Interviewer: The target is an ABM domain-containing protein from Alphaproteobacteria: MAIMMISDVAGQSVEGYERVLETVQPHYADAQGFLMHSAHATEGGWRIVEVWESREDAGRFFAQHVAPNLPKGIQPKARFESLHTLVRR

The starting binder is a nanobody: DVQLQESGGGLVQAGGSLRLSCAASGSISDFIVVGWWRQAPGKEREFVARIMSNGDKGLADSVKGRFTISIDSAENTLALQMNRLKPEDTAVYYCFAFKRLLYWGQGTQVTVSS

Co-folded model of the target and the binder:
Amino acid sequence: MAIMMISDVAGQSVEGYERVLETVQPHYADAQGFLMHSAHATEGGWRIVEVWESREDAGRFFAQHVAPNLPKGIQPKARFESLHTLVRR
Amino acid sequence: DVQLQESGGGLVQAGGSLRLSCAASGSISDFIVVGWWRQAPGKEREFVARIMSNGDKGLADSVKGRFTISIDSAENTLALQMNRLKPEDTAVYYCFAFKRLLYWGQGTQVTVSS
């Protein structure tokens, strides 16, 4: 059952997000269980919304590629929701 | 909150071994992933090794065959066994744990002399 990972990244800027994305983006093509990445600005920083086949797949990618590249002092807060329905193009 | 404390760093000659430990104030089994990063002077942080909650292990290509990651459930510690150390392994090593929040310790210095 696919899951949605919602990460609120307080204090992240558009420049900070784009720098992380540049480093991380090439790894999505081979990422086990990856389905979708999206992001948008929030009042307090940035919100990342991803869809993965499992929490473990999302956590694996996060630990290996995302977290090492986060700006100093940036602490993402994640939550996971099981998707009842996923309709893809 | 979870507190993480690294230990076991130090100075070692090339070819030598060190064992790093990371003590956690909460149960290590509660995390989706636990592992190690490192940061050398003047360089970006890099991934070293991790264990998933299901026991799946992964190591960076640069350390495969030389480093082993493990959990001691009885001691509630994460360990990194580092063998055949090279000068390029010189870095501050951080343990990390992630579930909803990302936790990491203060780091322990590893220095490998030629």
């Amino acid at each position: 059952m696919a899951i949605m990972m919602i990460s609120d990244v307080a204090g992240q800027s558009v420049e900070g997000y784009e720098r992380v994305l540049e480093t991380v983006q090439p790894h999505y093509a081979d990422a086990q269980g990856f389905l979708m990445h999206s992001a948008h600005a929030t009042e307090g920083g940035w919100r990342i919304v991803e869809v993965w086949e499992s929490r473990e797949d999302a956590g694996r990618f996060f630990a290996q590629h995302v977290a090492p590249n986060l700006p100093k002092g940036i602490q993402p807060k994640a939550r996971f929701e099981s998707l009842h329905t996923l309709v893809r193009r | 909150d979870v507190q993480l404390q690294e230990s076991g760093g130090g100075l070692v000659q090339a070819g030598g071994s060190l064992r790093l430990s990371c003590a956690a104030s909460g149960s290590i089994s509660d995390f989706i992933v636990v592992g190690w990063w490192r940061q050398a002077p003047g360089k970006e942080r890099e991934f070293v090794a991790r264990i998933m909650s299901n026991g799946d292990k992964g190591l960076a290509d640069s350390v495969k065959g030389r480093f082993t990651i493990s959990i001691d459930s009885a001691e509630n510690t994460l360990a990194l066994q580092m063998n055949r150390l090279k000068p390029e392994d010189t870095a501050v090593y951080y343990c990390f744990a992630f579930k909803r929040l990302l936790y990491w310790g203060q780091g322990t210095q590893v220095t490998v002399s030629s």

Where do they meet?

Designer: On a helical stretch of the target from Arg55 to Pro68, and the loop and strand that follow, through Phe80. Numbering runs sequentially along each chain, without an antibody scheme. Every structure and outcome here is computed, not measured. Each variant is compared with the reference, the best design so far.

Interviewer: In the binder's CDR2, Met52 lies against target Glu56 and Arg60. What does Met52 to Leu do?

Designer: It is predicted to be harmless, and the reference stays. Leucine touches the same residues, apparently an equivalent hydrophobic cover for their side-chain carbons.

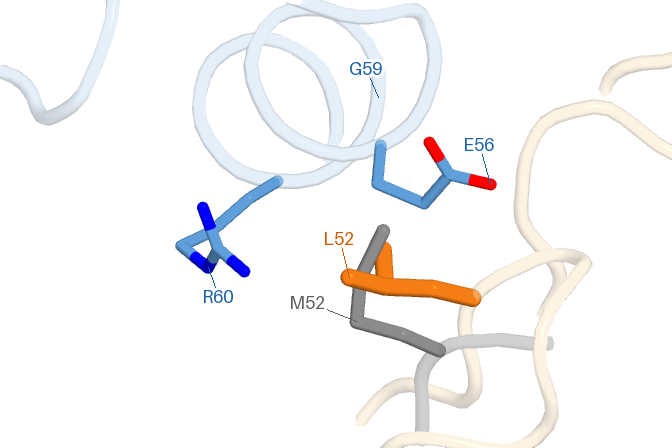
Met52 to Leu beside target Glu56, Gly59 and Arg60, with the old side chain gray, the new one orange and the target blue. These views use one predicted model apiece and draw its polar contacts as dashes; the text counts only contacts that most of the models share.

Interviewer: Arg50 to Lys with Phe98 to Met? Arg50 touches target Arg60 and hydrogen-bonds to Gln64; Phe98, in CDR3, rests on target Met5, Phe62 and Ala78.

Designer: That scores far below the reference, with no reliable pose. Losing the ring from a hydrophobic patch may be responsible, but the mutations can't be separated.

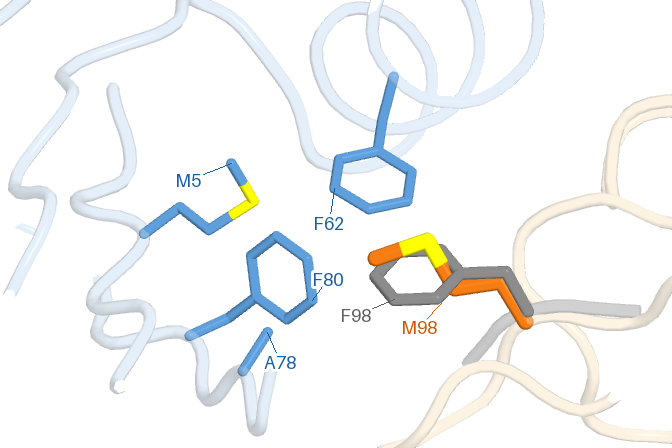
Phe98 to Met, with target Met5, Phe62, Ala78 and Phe80.

Interviewer: Binder Asp56 forms a salt bridge with target Arg60. And Asp56 to Glu?

Designer: It scores level, so aspartate stays. The bridge survives, suggesting that either acid can reach.

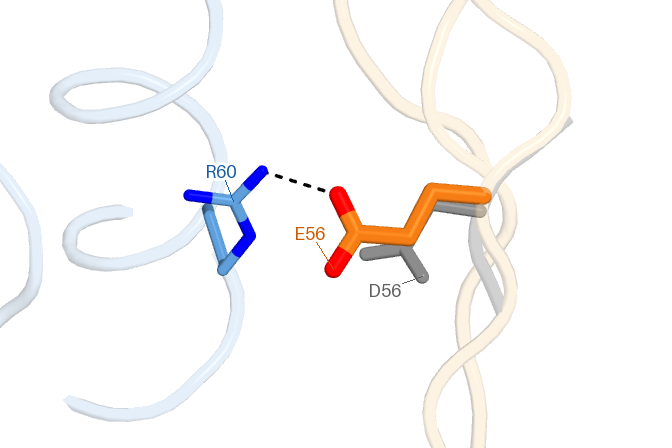
Binder Asp56 to Glu, with target Arg60.

Interviewer: What about Phe98 to Val, on that hydrophobic patch, plus Leu101 to Asp, where leucine leans on target Lys77?

Designer: A much weaker binder is expected, and no convincing complex emerges. Aspartate could in principle pair with lysine, but both mutations remove hydrophobic surface, and either might be costly.

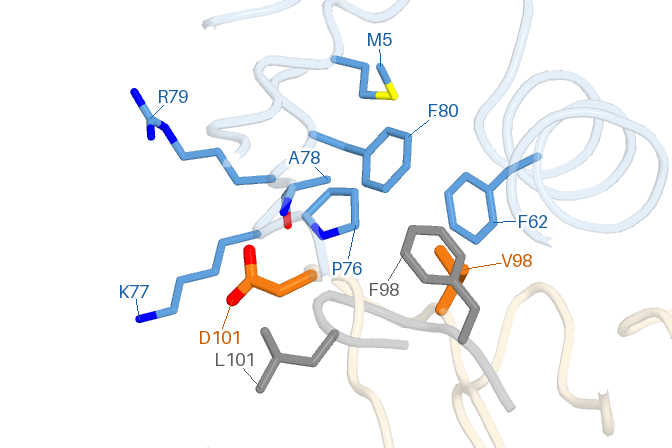
Phe98 to Val and Leu101 to Asp, with target Met5, Phe62 and Pro76 through Phe80.

Interviewer: Take Met52 to Leu, Lys99 to Gly and Arg100 to Glu together. Met52 covers target Glu56 and Arg60, Lys99 grazes target Phe80, and Arg100 touches target Ala78, hydrogen-bonding backbone to backbone.

Designer: This outperforms in silico and becomes the reference. Leu52 stays on target Arg60, Gly99 makes only faint contact, and Glu100 keeps the backbone bond. Since Leu52 alone changed little, the CDR3 pair probably matters, perhaps by removing positive charge near target Lys77 and Arg55.

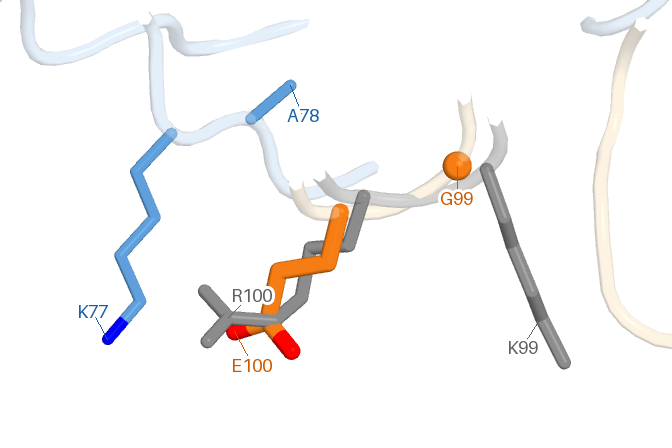
Arg100 to Glu and Lys99 to Gly, with target Lys77 and Ala78.

Interviewer: Binder Phe96 sits on target Ala63. How does Phe96 to Asn fare?

Designer: It is predicted to be harmful. Asparagine makes no lasting contact, and although binder Trp37 now touches that alanine, the smaller, polar side chain probably leaves it less well covered.

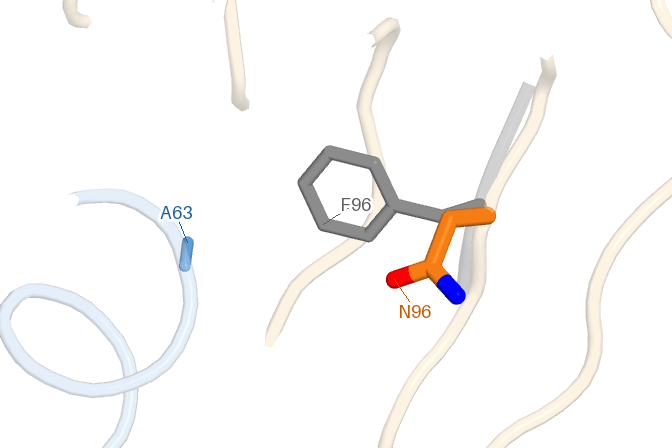
Phe96 to Asn, with target Ala63.

Interviewer: And Val33 to His, in CDR1, where valine meets target Gly59 and Ala63?

Designer: It underperforms badly in silico, without a dependable pose. Such small target residues let the helix come close, likely leaving no room for a polar ring.

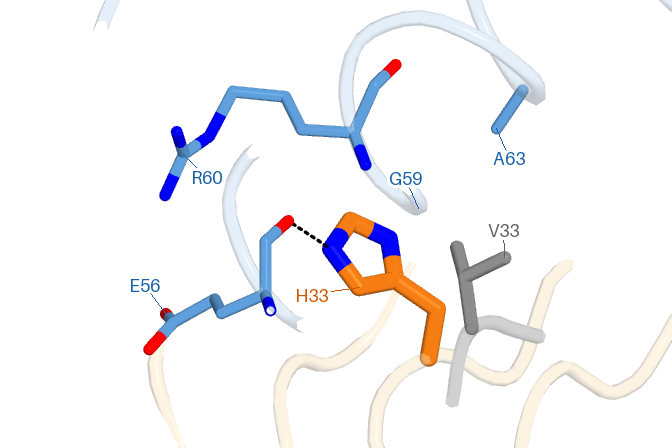
Val33 to His, with target Glu56, Gly59, Arg60 and Ala63.

Interviewer: Consider Leu52 to His, Ser53 to His and Gly99 to Trp. The old residues respectively touch target Arg60, hydrogen-bond to target Glu56, and brush target Ala78 and Phe80.

Designer: The variant scores far below the reference and finds no convincing placement. Crowding by the rings is plausible, though no single mutation can be blamed.

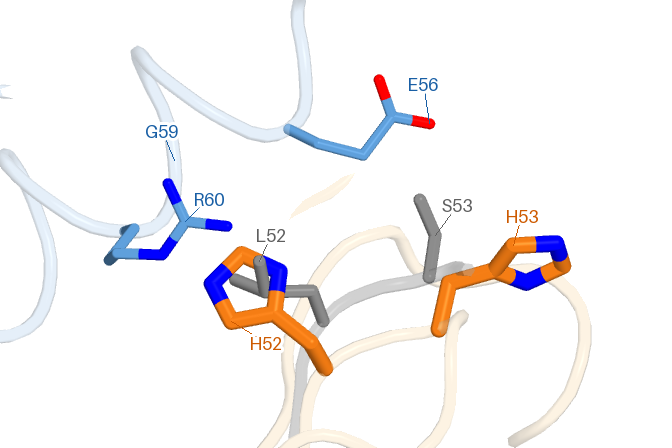
Leu52 to His and Ser53 to His, with target Glu56, Gly59 and Arg60.

Interviewer: Binder Ile32 contacts target Arg55 and Phe80. What happens with Ile32 to Leu?

Designer: We expect a stronger binder, and it becomes the reference. Leucine keeps those contacts and adds target Gly59. Branching farther from the backbone seems to fit better, even though Ser53 loses its hydrogen bond.

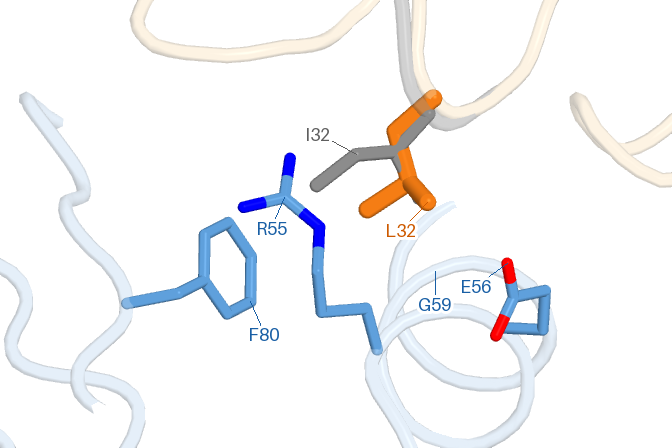
Ile32 to Leu, with target Arg55, Glu56, Gly59 and Phe80.

Interviewer: Asp30 to Ser, Phe31 to Glu and Leu102 to Gln? Only Leu102 has steady contacts, touching target Phe62 and bonding through its backbone to target Gln75.

Designer: That underperforms in silico. The pose shifts, and Gln102 touches target Gln75 but leaves Phe62. Lost hydrophobic contact is a likely cause, though the CDR1 mutations, still off the target, could contribute.

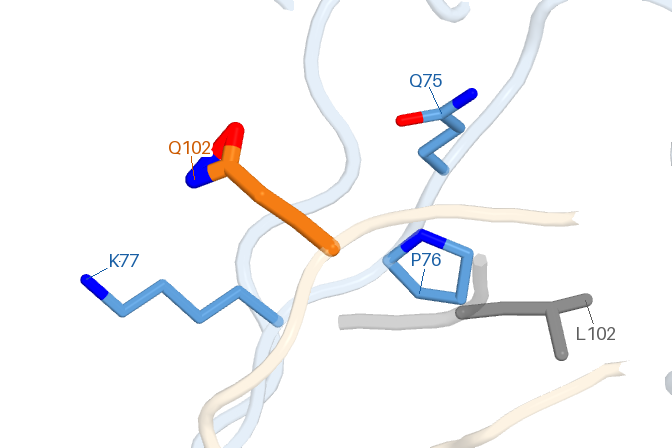
Leu102 to Gln, with the old binder laid onto the new pose and target Gln75, Pro76 and Lys77.

Interviewer: Binder Asn54 touches target Glu56. What of Asn54 to Asp?

Designer: It is predicted to be harmless, but isn't kept. The contact persists and Ser53 regains its hydrogen bond to that glutamate, perhaps offsetting any repulsion between the acids.

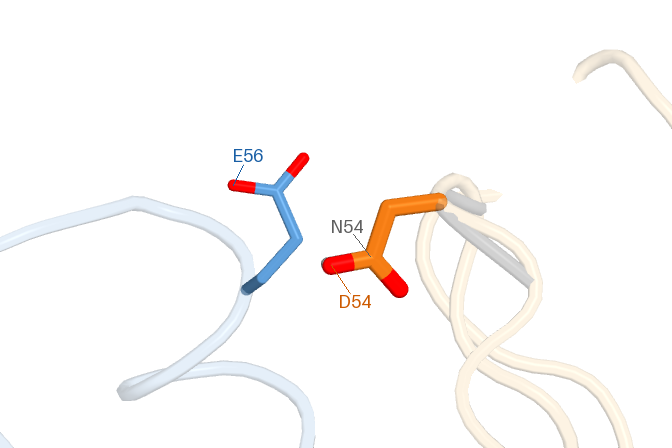
Asn54 to Asp, with target Glu56.

Interviewer: And Leu52 to Glu, where leucine spans target Glu56 and Arg60?

Designer: A weaker binder is expected. Glu52 forms a salt bridge with target Arg60, but binder Asp56 loses its own. The bridge seems merely to change hands, while hydrophobic cover is sacrificed.

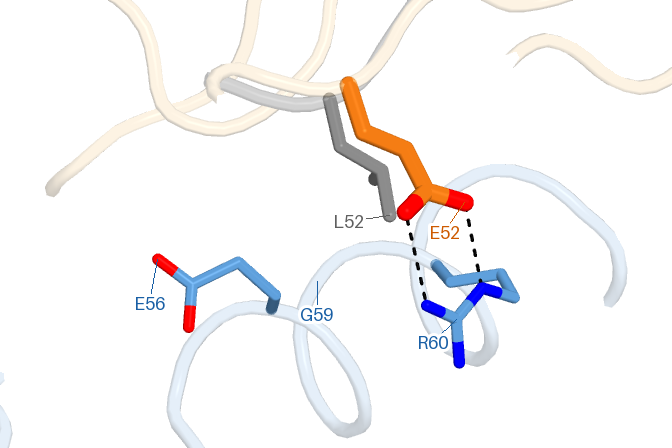
Leu52 to Glu, with target Glu56, Gly59 and Arg60.

Interviewer: How about Ser29 to Leu, Gly99 to Glu and Glu100 to Ser? Ser29 has no steady contact, Gly99 skims target Ala78 and Phe80, and Glu100 touches target Lys77 and bonds to Ala78's backbone.

Designer: They score about even, so the reference stands. Leu29 stays clear, Glu99 pairs with target Arg55, and Ser100 keeps the backbone bond and adds another to Ala78, but leaves Lys77. Gains and losses may cancel.

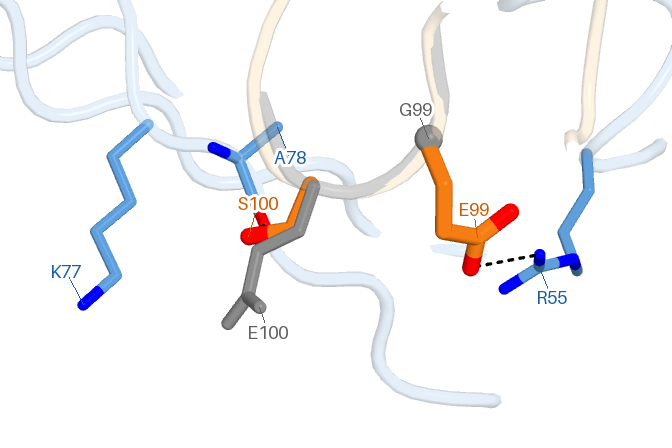
Glu100 to Ser and Gly99 to Glu, with target Arg55, Lys77 and Ala78.

Interviewer: Leu32 to Ala with Leu52 to Phe? Leu32 lies on target Arg55, Gly59 and Phe80, and Leu52 on target Glu56 and Arg60.

Designer: The pair is predicted to be very harmful, leaving no trustworthy pose. Alanine may open a gap, phenylalanine may crowd the helix, or both.

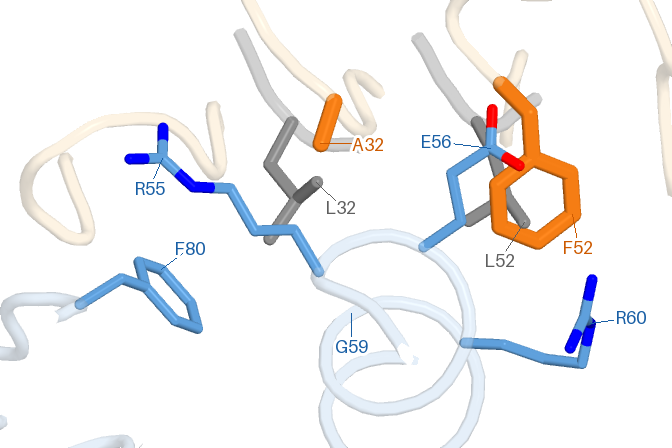
Leu32 to Ala and Leu52 to Phe, with target Arg55, Glu56, Gly59, Arg60 and Phe80.

Interviewer: What does Leu102 to Lys do, given leucine's contacts with target Phe62 and Gln75?

Designer: It scores below the reference. Lysine only grazes target Gln75 and Lys77, losing Phe62 and the backbone bond. A positive charge probably suits neither the hydrophobic surface nor the neighboring lysine.

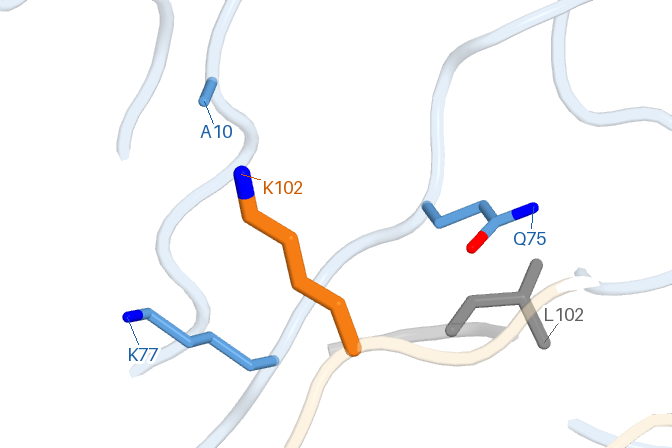
Leu102 to Lys, with the old binder laid onto the new pose and target Ala10, Gln75 and Lys77.

Interviewer: Take Leu32 to Phe, Arg50 to Val and Leu52 to Ile. The leucines cover the target's helix around Gly59, with Leu32 reaching Phe80, while Arg50 meets target Arg60 and Gln64.

Designer: A far weaker binder is expected. Phe32 and Ile52 keep the same partners, while Val50 reaches only target Ala63. The lost hydrogen bond to Gln64 may matter, but the contacts don't fully explain so large a drop.

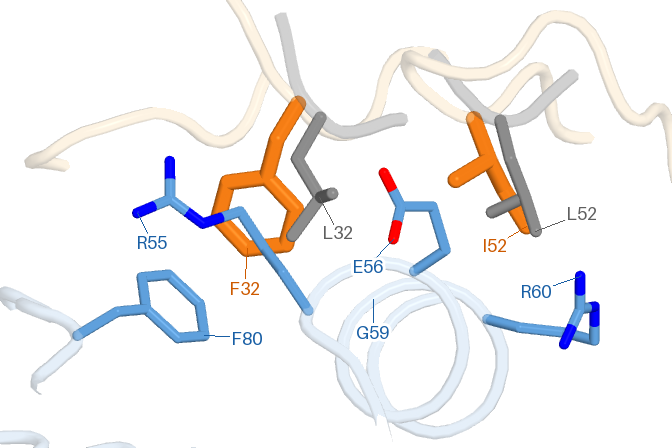
Leu32 to Phe and Leu52 to Ile, with target Arg55, Glu56, Gly59, Arg60 and Phe80.

Interviewer: And Ser29 to Leu alone, at a position with no steady contact?

Designer: It makes no real difference in silico and isn't kept. Leucine doesn't engage the target either, which likely explains that.

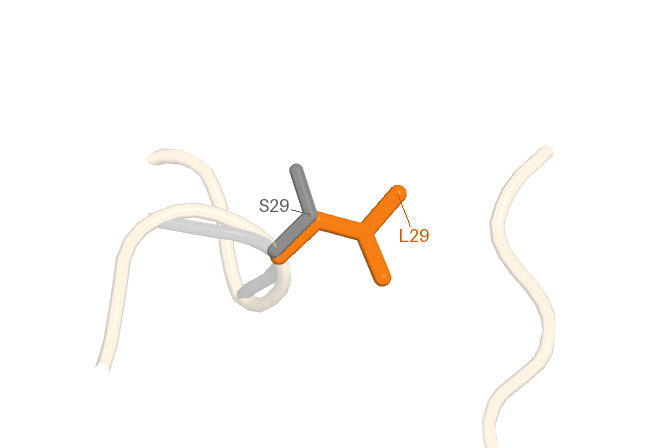
Ser29 to Leu, with no target residue close enough to draw.

Interviewer: Arg50 to Tyr with Leu102 to Tyr? Arg50 sits near the like charge of target Arg60 and bonds to Gln64; Leu102 contacts target Phe62 and Gln75.

Designer: This scores above the reference and replaces it. Tyr50 hydrogen-bonds to target Arg60 and lies against Ala63 and Gln64. Tyr102 spreads over target Phe62, Ala67, Leu70 and Pro76, bonds to Ala67's backbone and keeps the Gln75 bond. Relieved repulsion and broader packing could both help; neither mutation is isolated.

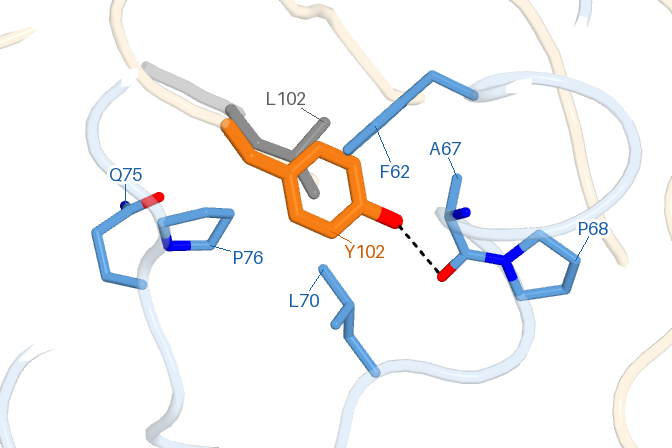
Leu102 to Tyr, with target Phe62, Ala67, Pro68, Leu70, Gln75 and Pro76.

Interviewer: What about Tyr50 to Arg, Phe98 to Trp and Tyr102 to Gln? The tyrosines hold those contacts, and Phe98 touches target Phe62 and Ala78.

Designer: It underperforms heavily in silico. Arg50 again faces target Arg60, and Gln102 retains only hydrogen bonds to target Gln75. Trp98 reaches target Met5, Gly59, Phe62 and Phe80, but leaves Ala78. Renewed repulsion and lost packing probably contribute; tryptophan's own effect is unclear.

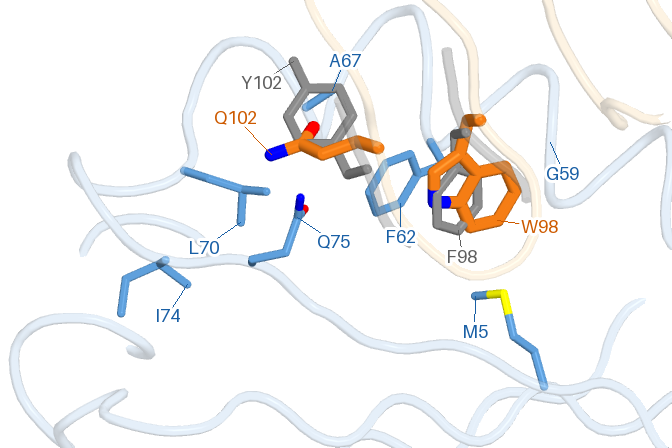
Tyr102 to Gln and Phe98 to Trp, with target Met5, Gly59, Phe62, Ala67, Leu70, Ile74 and Gln75.

Interviewer: Which design is best overall?

Designer: The one carrying Ile32 to Leu, Arg50 to Tyr, Met52 to Leu, Lys99 to Gly, Arg100 to Glu and Leu102 to Tyr. It scores far above the start, with a confidently predicted interface: DVQLQESGGGLVQAGGSLRLSCAASGSISDFLVVGWWRQAPGKEREFVAYILSNGDKGLADSVKGRFTISIDSAENTLALQMNRLKPEDTAVYYCFAFGELYYWGQGTQVTVSS

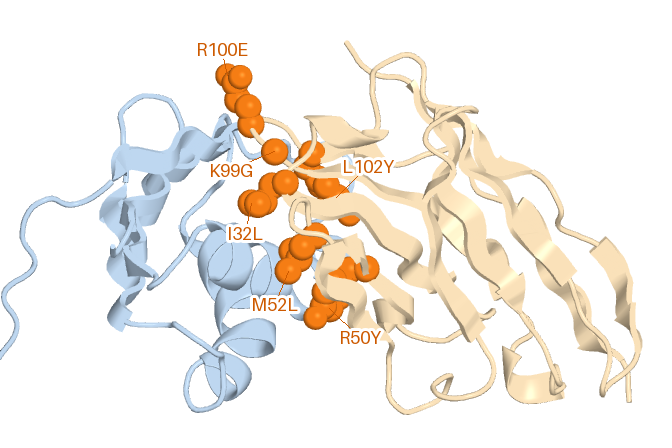
The final complex, target pale blue and binder pale orange, with side chains that differ from the start as orange spheres.

Interviewer: So what does this target want?

Designer: The predictions favor close hydrophobic cover of its helix: binder Leu32 between target Arg55 and Phe80, compact Val33 at Gly59, leucine or methionine at 52, and Phe96 over Ala63. Around target Phe62 they favor the binder's Phe98 and Tyr102, though both were judged alongside other mutations. The binder's framework adds Trp37 and Arg45 on target Pro68, and Phe47 on Ala63 and Gln64.

Target Arg60 is best served by an acid at binder position 56, apparently with tyrosine at 50. Binder position 100 bonds to the target's strand through its backbone and accepts several side chains; in the best design, its glutamate also pairs with target Lys77.

The predictions argue against histidine at binder position 33, asparagine at 96, glutamate at 52, and lysine or probably glutamine at 102. Here, a new salt bridge is no guarantee of improvement, especially when it costs hydrophobic contact.